# Mutating a minibinder against a Catalinimonas DUF4174 protein

The starting design was a helical minibinder of 93 residues that could not be placed reliably on its target, a DUF4174 domain-containing protein from Catalinimonas. Every structure and binding outcome here was computed, not measured.

Target sequence: MKIINIYLIIILISMSKPALSQGIQIPGPYHWKNRIILLFSSNHGDKYQQQLEVFNTESAGMKDRDLVVFYIKDNIVESPKGKTYNEKEAERLREQFQIVENAFSVILIGKDGTQKLKQDEVLSTDKLFAVIDAMPMRRREMRQDGNY

Starting binder: SIKDFIKSLNYDELLRSIAALYKEAESMMKGLSPKDKEDREAAKKLKSLMKDLKKLFKEVKAIPKDSDLKKYKKKFEKLVQRFMKISEKYFGG

Predicted structure:
């Protein structure tokens, strides 16, 4: 997948050149700490509202997997900490992740900074958790936590 | 592509990229437990990679800045591929 290779290139660029800290960095400060959901949508789409309800219903399971969500809407991005960014940042993220304007898309970025999943339909937490729980990093976490 | 990115590096950028990958590998070592078999396997591979990265850094630093970097960029590309395999197998997700 081209996107996985792109993340390694971005990491190497970040580390090999003078600091270019402006706007949102993916994985940025979340690297090795959180799994990231990038939720792209128009603010008025039915899929967006359905996706929010799915995540809210399973918030404990999302927290257990260290998931954070970026909401990338038409002209606004909202970070997991509630900071908002303008249209230029929303456009930059769509370009970076190859998302057509106004399209619904859900992307999962692992703790290692690589894309694990991208789909244009509402992502169930059953599928999201199954994908995460099969990953080497998650299996390590569960071994370290569930040691009975 | 990773190959295209590496081809574009000048002397200082190549050195910084080698150092950056070394630091990333070092950071990944910190989360590993010596009591876990898979973590011991990952640590062994990361240590070997770090040794080779340090060797390549020294080789590049020892040549004049205007030298042809093609040989060293090919060596670095191979080390990046090794890093990607380790990361995918032991640290994916």
């Amino acid at each position: 997948m081209k996107i996985i290779n792109i993340y390694l290139i971005i990491i190497l660029i970040s580390m090999s050149k003078p600091a270019l800290s402006q706007g949102i960095q993916i994985p940025g400060p979340y690297h090795w700490k959180n799994r990231i959901i990038l939720l792209f949508s128009s603010n008025h789409g039915d899929k967006y509202q359905q996706q929010l309800e799915v995540f809210n219903t399973e918030s404990a399971g999302m927290k257990d997997r260290d998931l954070v969500v970026f909401y990338i809407k038409d002209n606004i991005v909202e970070s997991p900490k509630g900071k908002t960014y303008n249209e230029k940042e929303a456009e930059r993220l769509r370009e970076q992740f190859q998302i057509v304007e106004n399209a619904f898309s859900v992307i999962l970025i692992g703790k290692d900074g690589t894309q694990k999943l991208k789909q244009d339909e509402v992502l169930s937490t059953d599928k999201l958790f199954a994908v995460i729980d099969a990953m080497p990093m998650r299996r390590r976490e569960m071994r370290q936590d569930g040691n009975y | 592509s990773i190959k295209d990115f590496i081809k574009s590096l000048n002397y200082d950028e190549l050195l910084r990229s080698i150092a950056a990958l070394y630091k990333e590998a070092e950071s990944m070592m910190k989360g590993l437990s010596p009591k876990d078999k898979e973590d011991r396997e990952a640590a062994k591979k990361l240590k070997s990679l770090m040794k080779d990265l340090k060797k390549l850094f020294k080789e590049v630093k020892a040549i004049p800045k205007d030298s042809d970097l093609k040989k060293y960029k090919k060596k670095f590309e191979k080390l990046v591929q090794r890093f990607m395999k380790i990361s995918e197998k032991y640290f994916g997700g």

Each step mutated the reference, meaning the best design so far, and was compared with it. Mutated positions always belong to the binder.

## Step 1: E to D at position 24, G to Q at position 31

E24 and G31, both in helix 2, had no assignable partners. The predicted effect on affinity was negligible, and the starting design remained the reference. D24 lay against target W32 and hydrogen-bonded to it, while Q31 touched target M137 and made a backbone hydrogen bond to target Q144. These plausible contacts brought no evident gain.

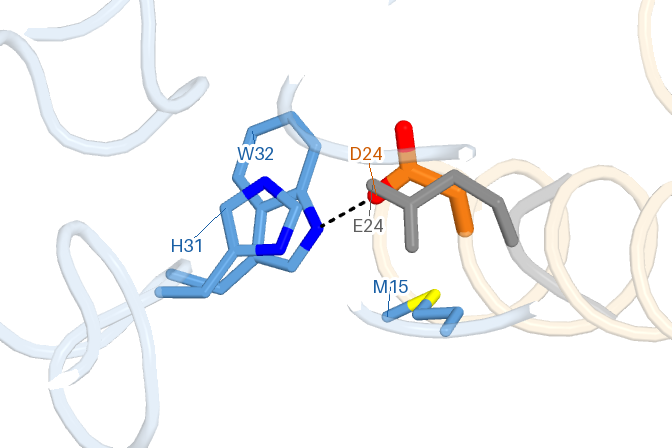
E to D at position 24 near target M15, H31 and W32, with the old side chain gray, the new one orange and target residues blue. Throughout, dashed lines are the polar contacts of just the one model drawn; a bond that most other predictions lack is treated as absent in the text.

## Step 2: R to Q at position 16

This mutation removed the charge of R16, a helix 2 residue with no established contacts. The computed affinity roughly equaled that of the reference, and Q16 was not kept. The binder's placement stayed uncertain.

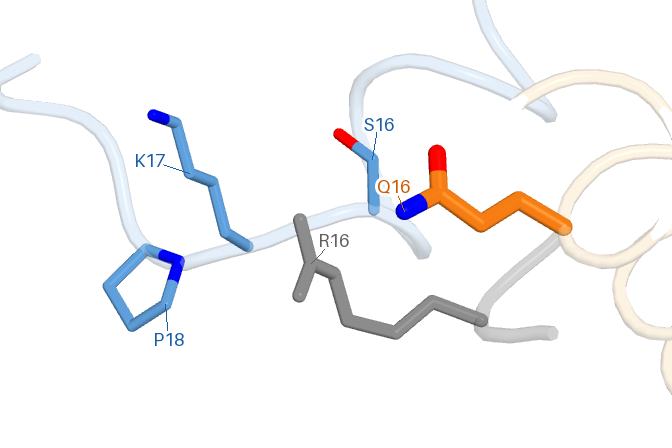
R to Q at position 16, with target S16, K17 and P18.

## Step 3: R to F at position 16, E to Q at position 24

Two charged helix 2 residues, their partners unknown, became an aromatic and an amide. The binder bearing both was predicted to engage the target about as tightly as the reference, which was retained. No dependable contacts emerged.

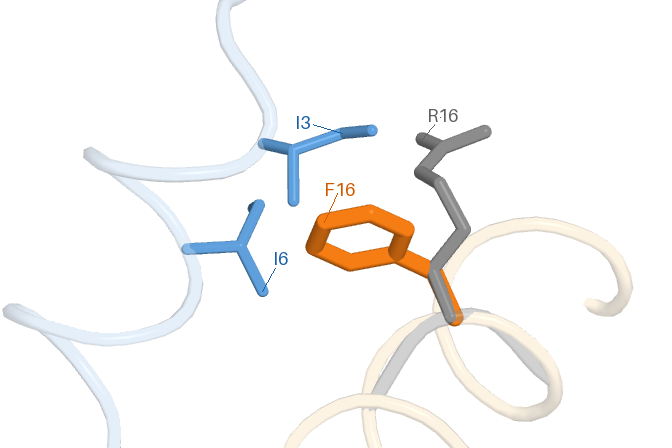
R to F at position 16 near target I3 and I6, with the old binder superimposed on the new pose.

## Step 4: D to E at position 39

D39 in helix 3, then without a defined partner, was lengthened by one methylene. With this mutation in the reference, predicted binding weakened, so D39 stayed. The charge was unchanged, suggesting that side-chain geometry mattered, but no trustworthy pose supported that inference.

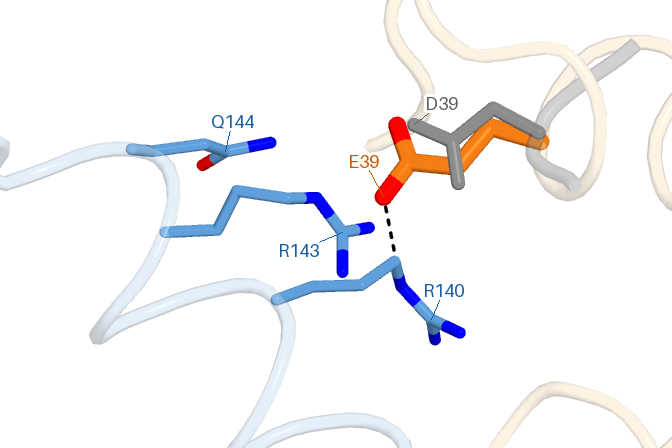
D to E at position 39, with target R140, R143 and Q144.

## Step 5: R to Y at position 16, S to P at position 17

Neither of these helix 2 neighbors had a known contact. Had the pair been adopted, the target would have been held about equally tightly, according to the prediction. Proline often disrupts helices, but the unresolved pose left its role unclear. The reference stood.

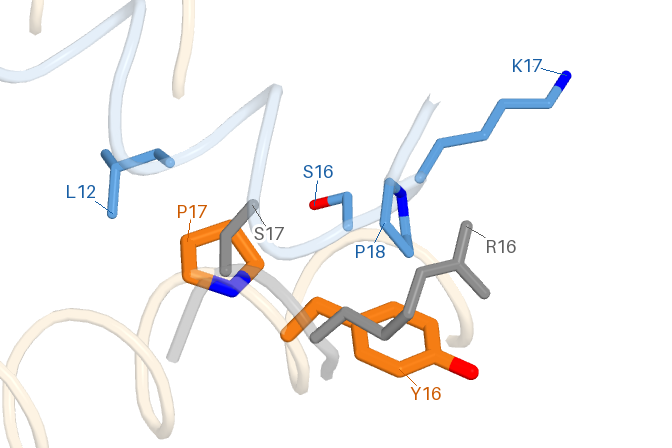
R to Y at position 16 and S to P at position 17, with target L12, S16, K17 and P18.

## Step 6: G to A at position 93

The terminal loop residue G93, not yet located on the target, gained a methyl group. The change hurt predicted binding and was dropped. Glycine's small size or flexibility may have been useful, though no reliable contacts were available to check this.

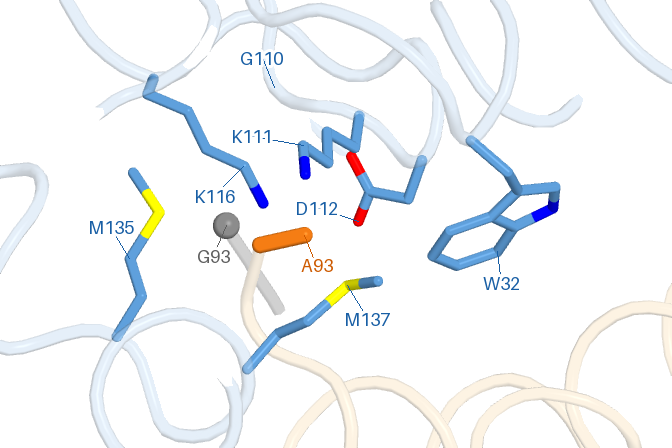
G to A at position 93, with target residues including G110, K111 and D112.

## Step 7: F to W at position 83, G to F at position 92

F83 in helix 4 and G92 in the terminal loop, both without assigned partners, were enlarged. Essentially no effect on affinity was predicted, and neither mutation was kept. W83 met target L8. F92 rested against target I4, K116, M135 and P136, and its backbone hydrogen-bonded to that of target M137. The contacts did not explain the lack of gain.

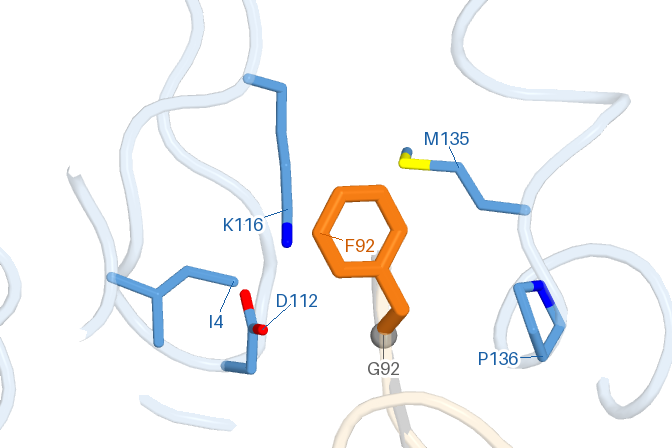
G to F at position 92, with target I4, K116, M135 and P136.

## Step 8: G to F at position 31, G to L at position 92

Two glycines with no defined contacts, in helix 2 and the terminal loop, received hydrophobic side chains. The predicted affinity far exceeded that of the reference, and this variant replaced it.

F31 nestled against target W32 and M137, with a backbone hydrogen bond to target Q144. L92 covered target P136 and formed a main-chain hydrogen bond with target M137. Burying these nonpolar surfaces probably helped anchor the binder, although neither mutation was tested alone.

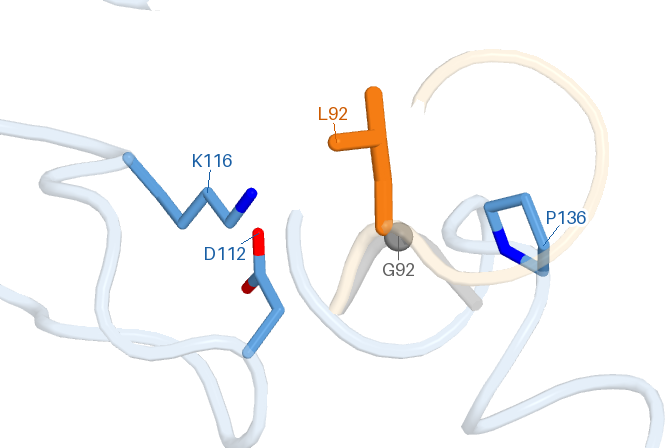
G to L at position 92, with target D112, K116 and P136.

## Step 9: F to D at position 5, L to F at position 92

F5 in helix 1 had contacted target I9, L12 and I13, while L92 lay on target P136. The double mutant was modelled to engage the target about as tightly as the reference and was set aside.

D5 reached only target I9. F92 kept leucine's contacts and added target K116 and M135. Binder I2 lost target L8, and binder G93 lost its hydrogen bond to target D112. Gains and losses may have canceled.

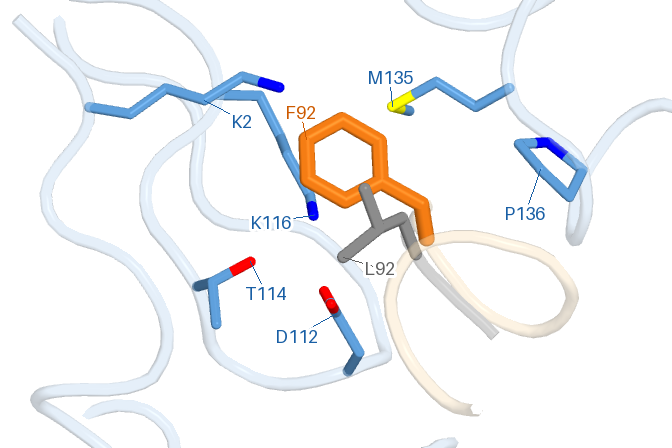
L to F at position 92, with target residues including K116, M135 and P136.

## Step 10: F to E at position 91

F91, in the terminal loop, had leaned on target W32. When glutamate was introduced, predicted binding weakened greatly, so F91 stayed.

E91 only grazed target K116 and P136, and the binder shifted. Binder E13, S27 and L32 picked up target K17, W32 and Y148, respectively, while binder I2 lost target N5 and L8, and binder F5 lost target I9. A carboxylate was probably a poor substitute for an aromatic ring beside tryptophan.

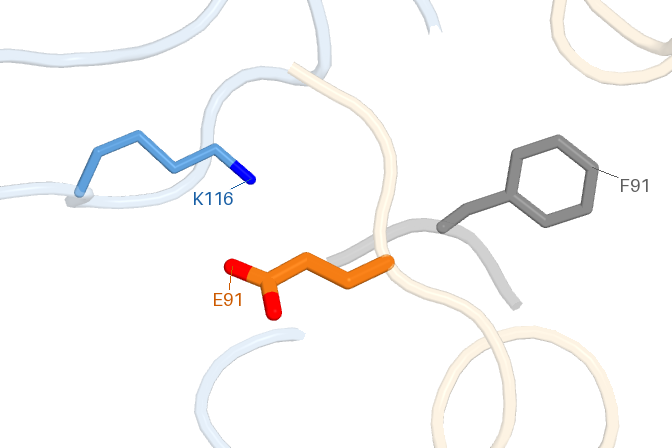
F to E at position 91 near target K116, with the old binder superimposed on the new pose.

## Step 11: S to I at position 17, G to M at position 93

S17 in helix 2 had brushed target L12, and the G93 backbone had hydrogen-bonded to target R35, K111 and D112. With these mutations, the target was expected to be held far more weakly, and both were discarded. The binder no longer had a dependable placement. Together with step 6, this suggested little room for a side chain at position 93, though I17 may have contributed.

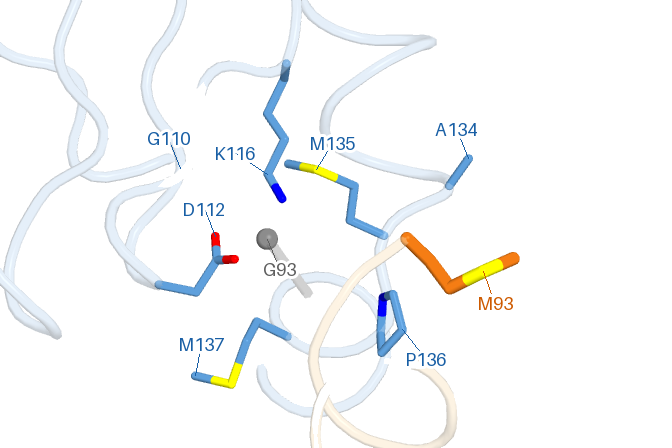
G to M at position 93 near target G110, D112 and M135, with the variant superimposed on the earlier pose.

## Step 12: V to Y at position 80, Y to V at position 90

In helix 4, V80 had skimmed target L8, and Y90 had made a backbone hydrogen bond to target R140. The exchange badly hurt predicted binding and was dropped. No credible pose remained to explain why. Crowding at position 80 and lost support for the terminal loop were both possible.

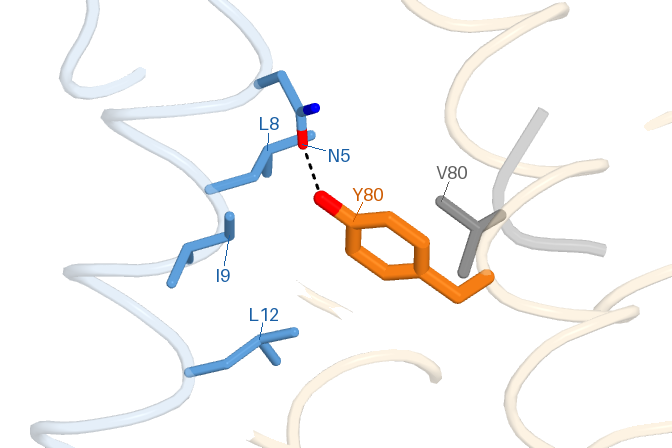
V to Y at position 80, with target N5, L8, I9 and L12.

## Step 13: L to D at position 32, F to R at position 83

Loop residue L32 had lightly touched target R140 and Q144, while F83 in helix 4 sat against target L8. The predicted effect on affinity was strongly detrimental, and the reference stood. The pose became uncertain. Placing arginine against a hydrophobic helix may have been costly, but its effect could not be separated from that of D32.

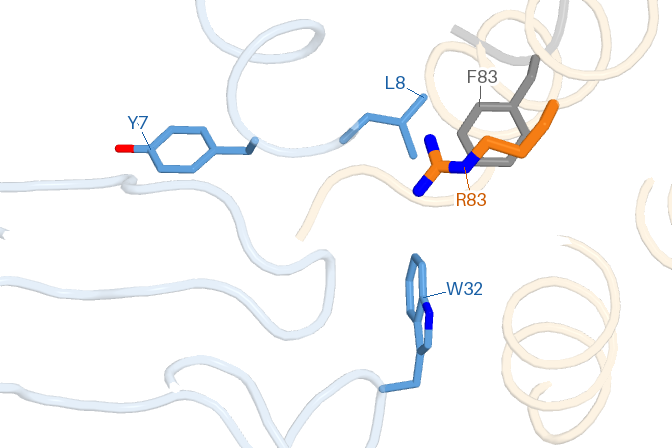
F to R at position 83, with target Y7, L8 and W32.

## Step 14: M to A at position 84, S to H at position 87

In helix 4, M84 had contacted target I4 and L8, whereas S87 had no consistent partner. The computed affinity exceeded that of the reference, and both mutations were carried forward.

A84 scarcely reached target L8, but H87 lay against target D112 and hydrogen-bonded to it. Histidine may have spanned a gap too wide for serine, and alanine may have eased the fit between helices. Neither effect was isolated.

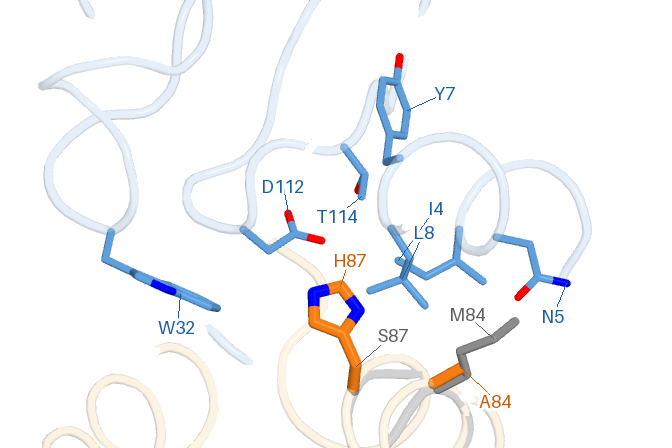
S to H at position 87 and M to A at position 84, with target residues including I4, Y7, L8 and D112.

## Step 15: D to E at position 36, L to A at position 92

Loop residue D36 had formed a salt bridge with target R143. L92 had touched target P136 and bonded to the backbone of target M137. The variant was predicted to engage the target less tightly than the reference and was not kept.

E36 and A92 preserved those interactions, but binder G93 lost its hydrogen bond to target D112. That bond also vanished in step 9 without net cost, so alanine's smaller nonpolar surface or the longer acid may have mattered too.

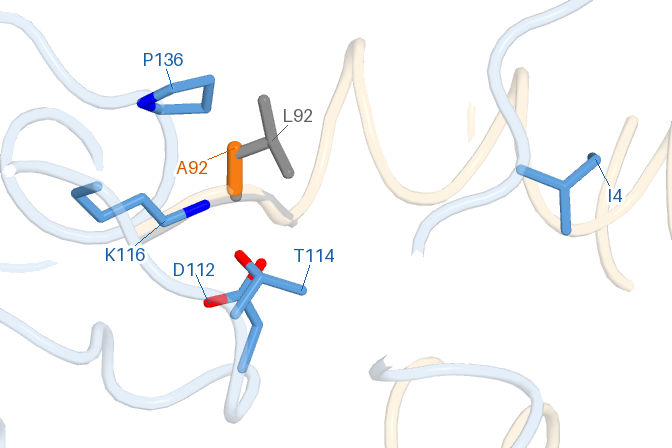
L to A at position 92, with target residues including D112, K116 and P136.

## Step 16: F to L at position 83

F83 in helix 4 had rested on target L8. When leucine was introduced, predicted binding improved, and the variant became the reference.

L83 met target Y7 instead. Binder I2 traded target I9 for I4, binder F5 traded target I13 for I11 and M15, and binder R16 lost a hydrogen bond to the backbone of target S16. A smaller, still hydrophobic side chain probably let the target helix settle differently. This was consistent with bulky tryptophan and charged arginine bringing no gain in their paired tests.

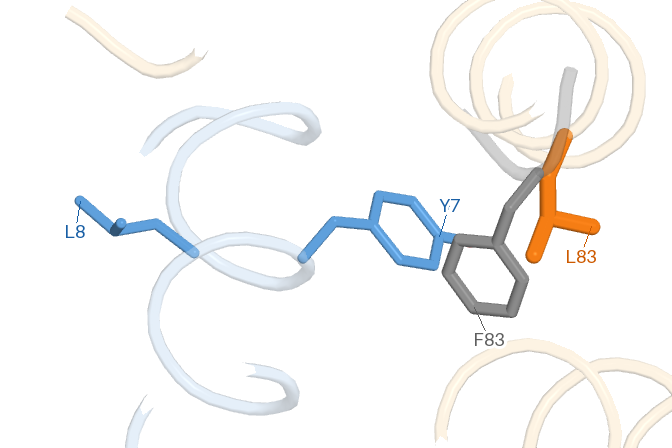
F to L at position 83, with target Y7 and L8.

## The final design

The step 16 variant was the best overall, with a confidently modelled interface and far better predicted binding than the start. It carried G to F at position 31, F to L at position 83, M to A at position 84, S to H at position 87 and G to L at position 92.

Final binder: SIKDFIKSLNYDELLRSIAALYKEAESMMKFLSPKDKEDREAAKKLKSLMKDLKKLFKEVKAIPKDSDLKKYKKKFEKLVQRLAKIHEKYFLG

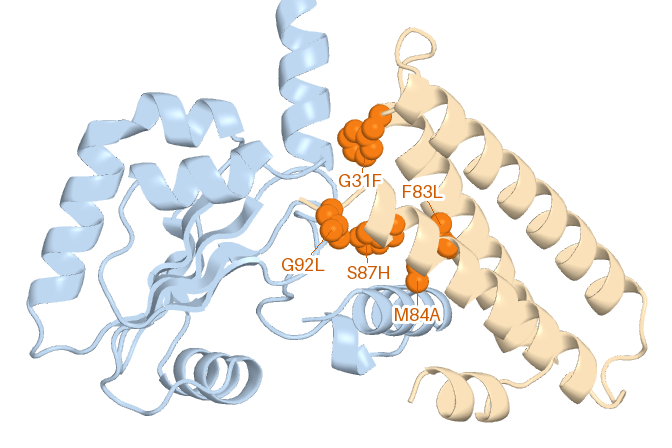
The final complex, with the target pale blue, the binder pale orange and side chains that differ from the start as orange spheres.

## What this target wants from a binder

The predictions favored large hydrophobic side chains around target W32, P136 and M137, supplied by binder F31, F91 and L92. Along the target's N-terminal helix they favored leucine at binder position 83, beside target Y7. Binder I2, F5, L21, F76 and the small A84 also lined that helix, although F5 was replaceable in one paired test.

Polar contacts completed the modelled interface. Binder H87 hydrogen-bonded to target Y7 and D112, binder E24 to target H31 and W32, and the backbone of binder G93 to target R35, K111 and D112. Binder D36 formed a salt bridge with target R143, and binder D39 with target R140 and R143.

The predictions argued most directly against glutamate at positions 39 or 91 and against replacing glycine at 93. Paired mutations gave less certain warnings against charge at 32 or 83, exchanging V80 and Y90, and shrinking L92. Overall, they favored well-fitted nonpolar side chains, short acids facing the target's arginines and a glycine at the end of the chain.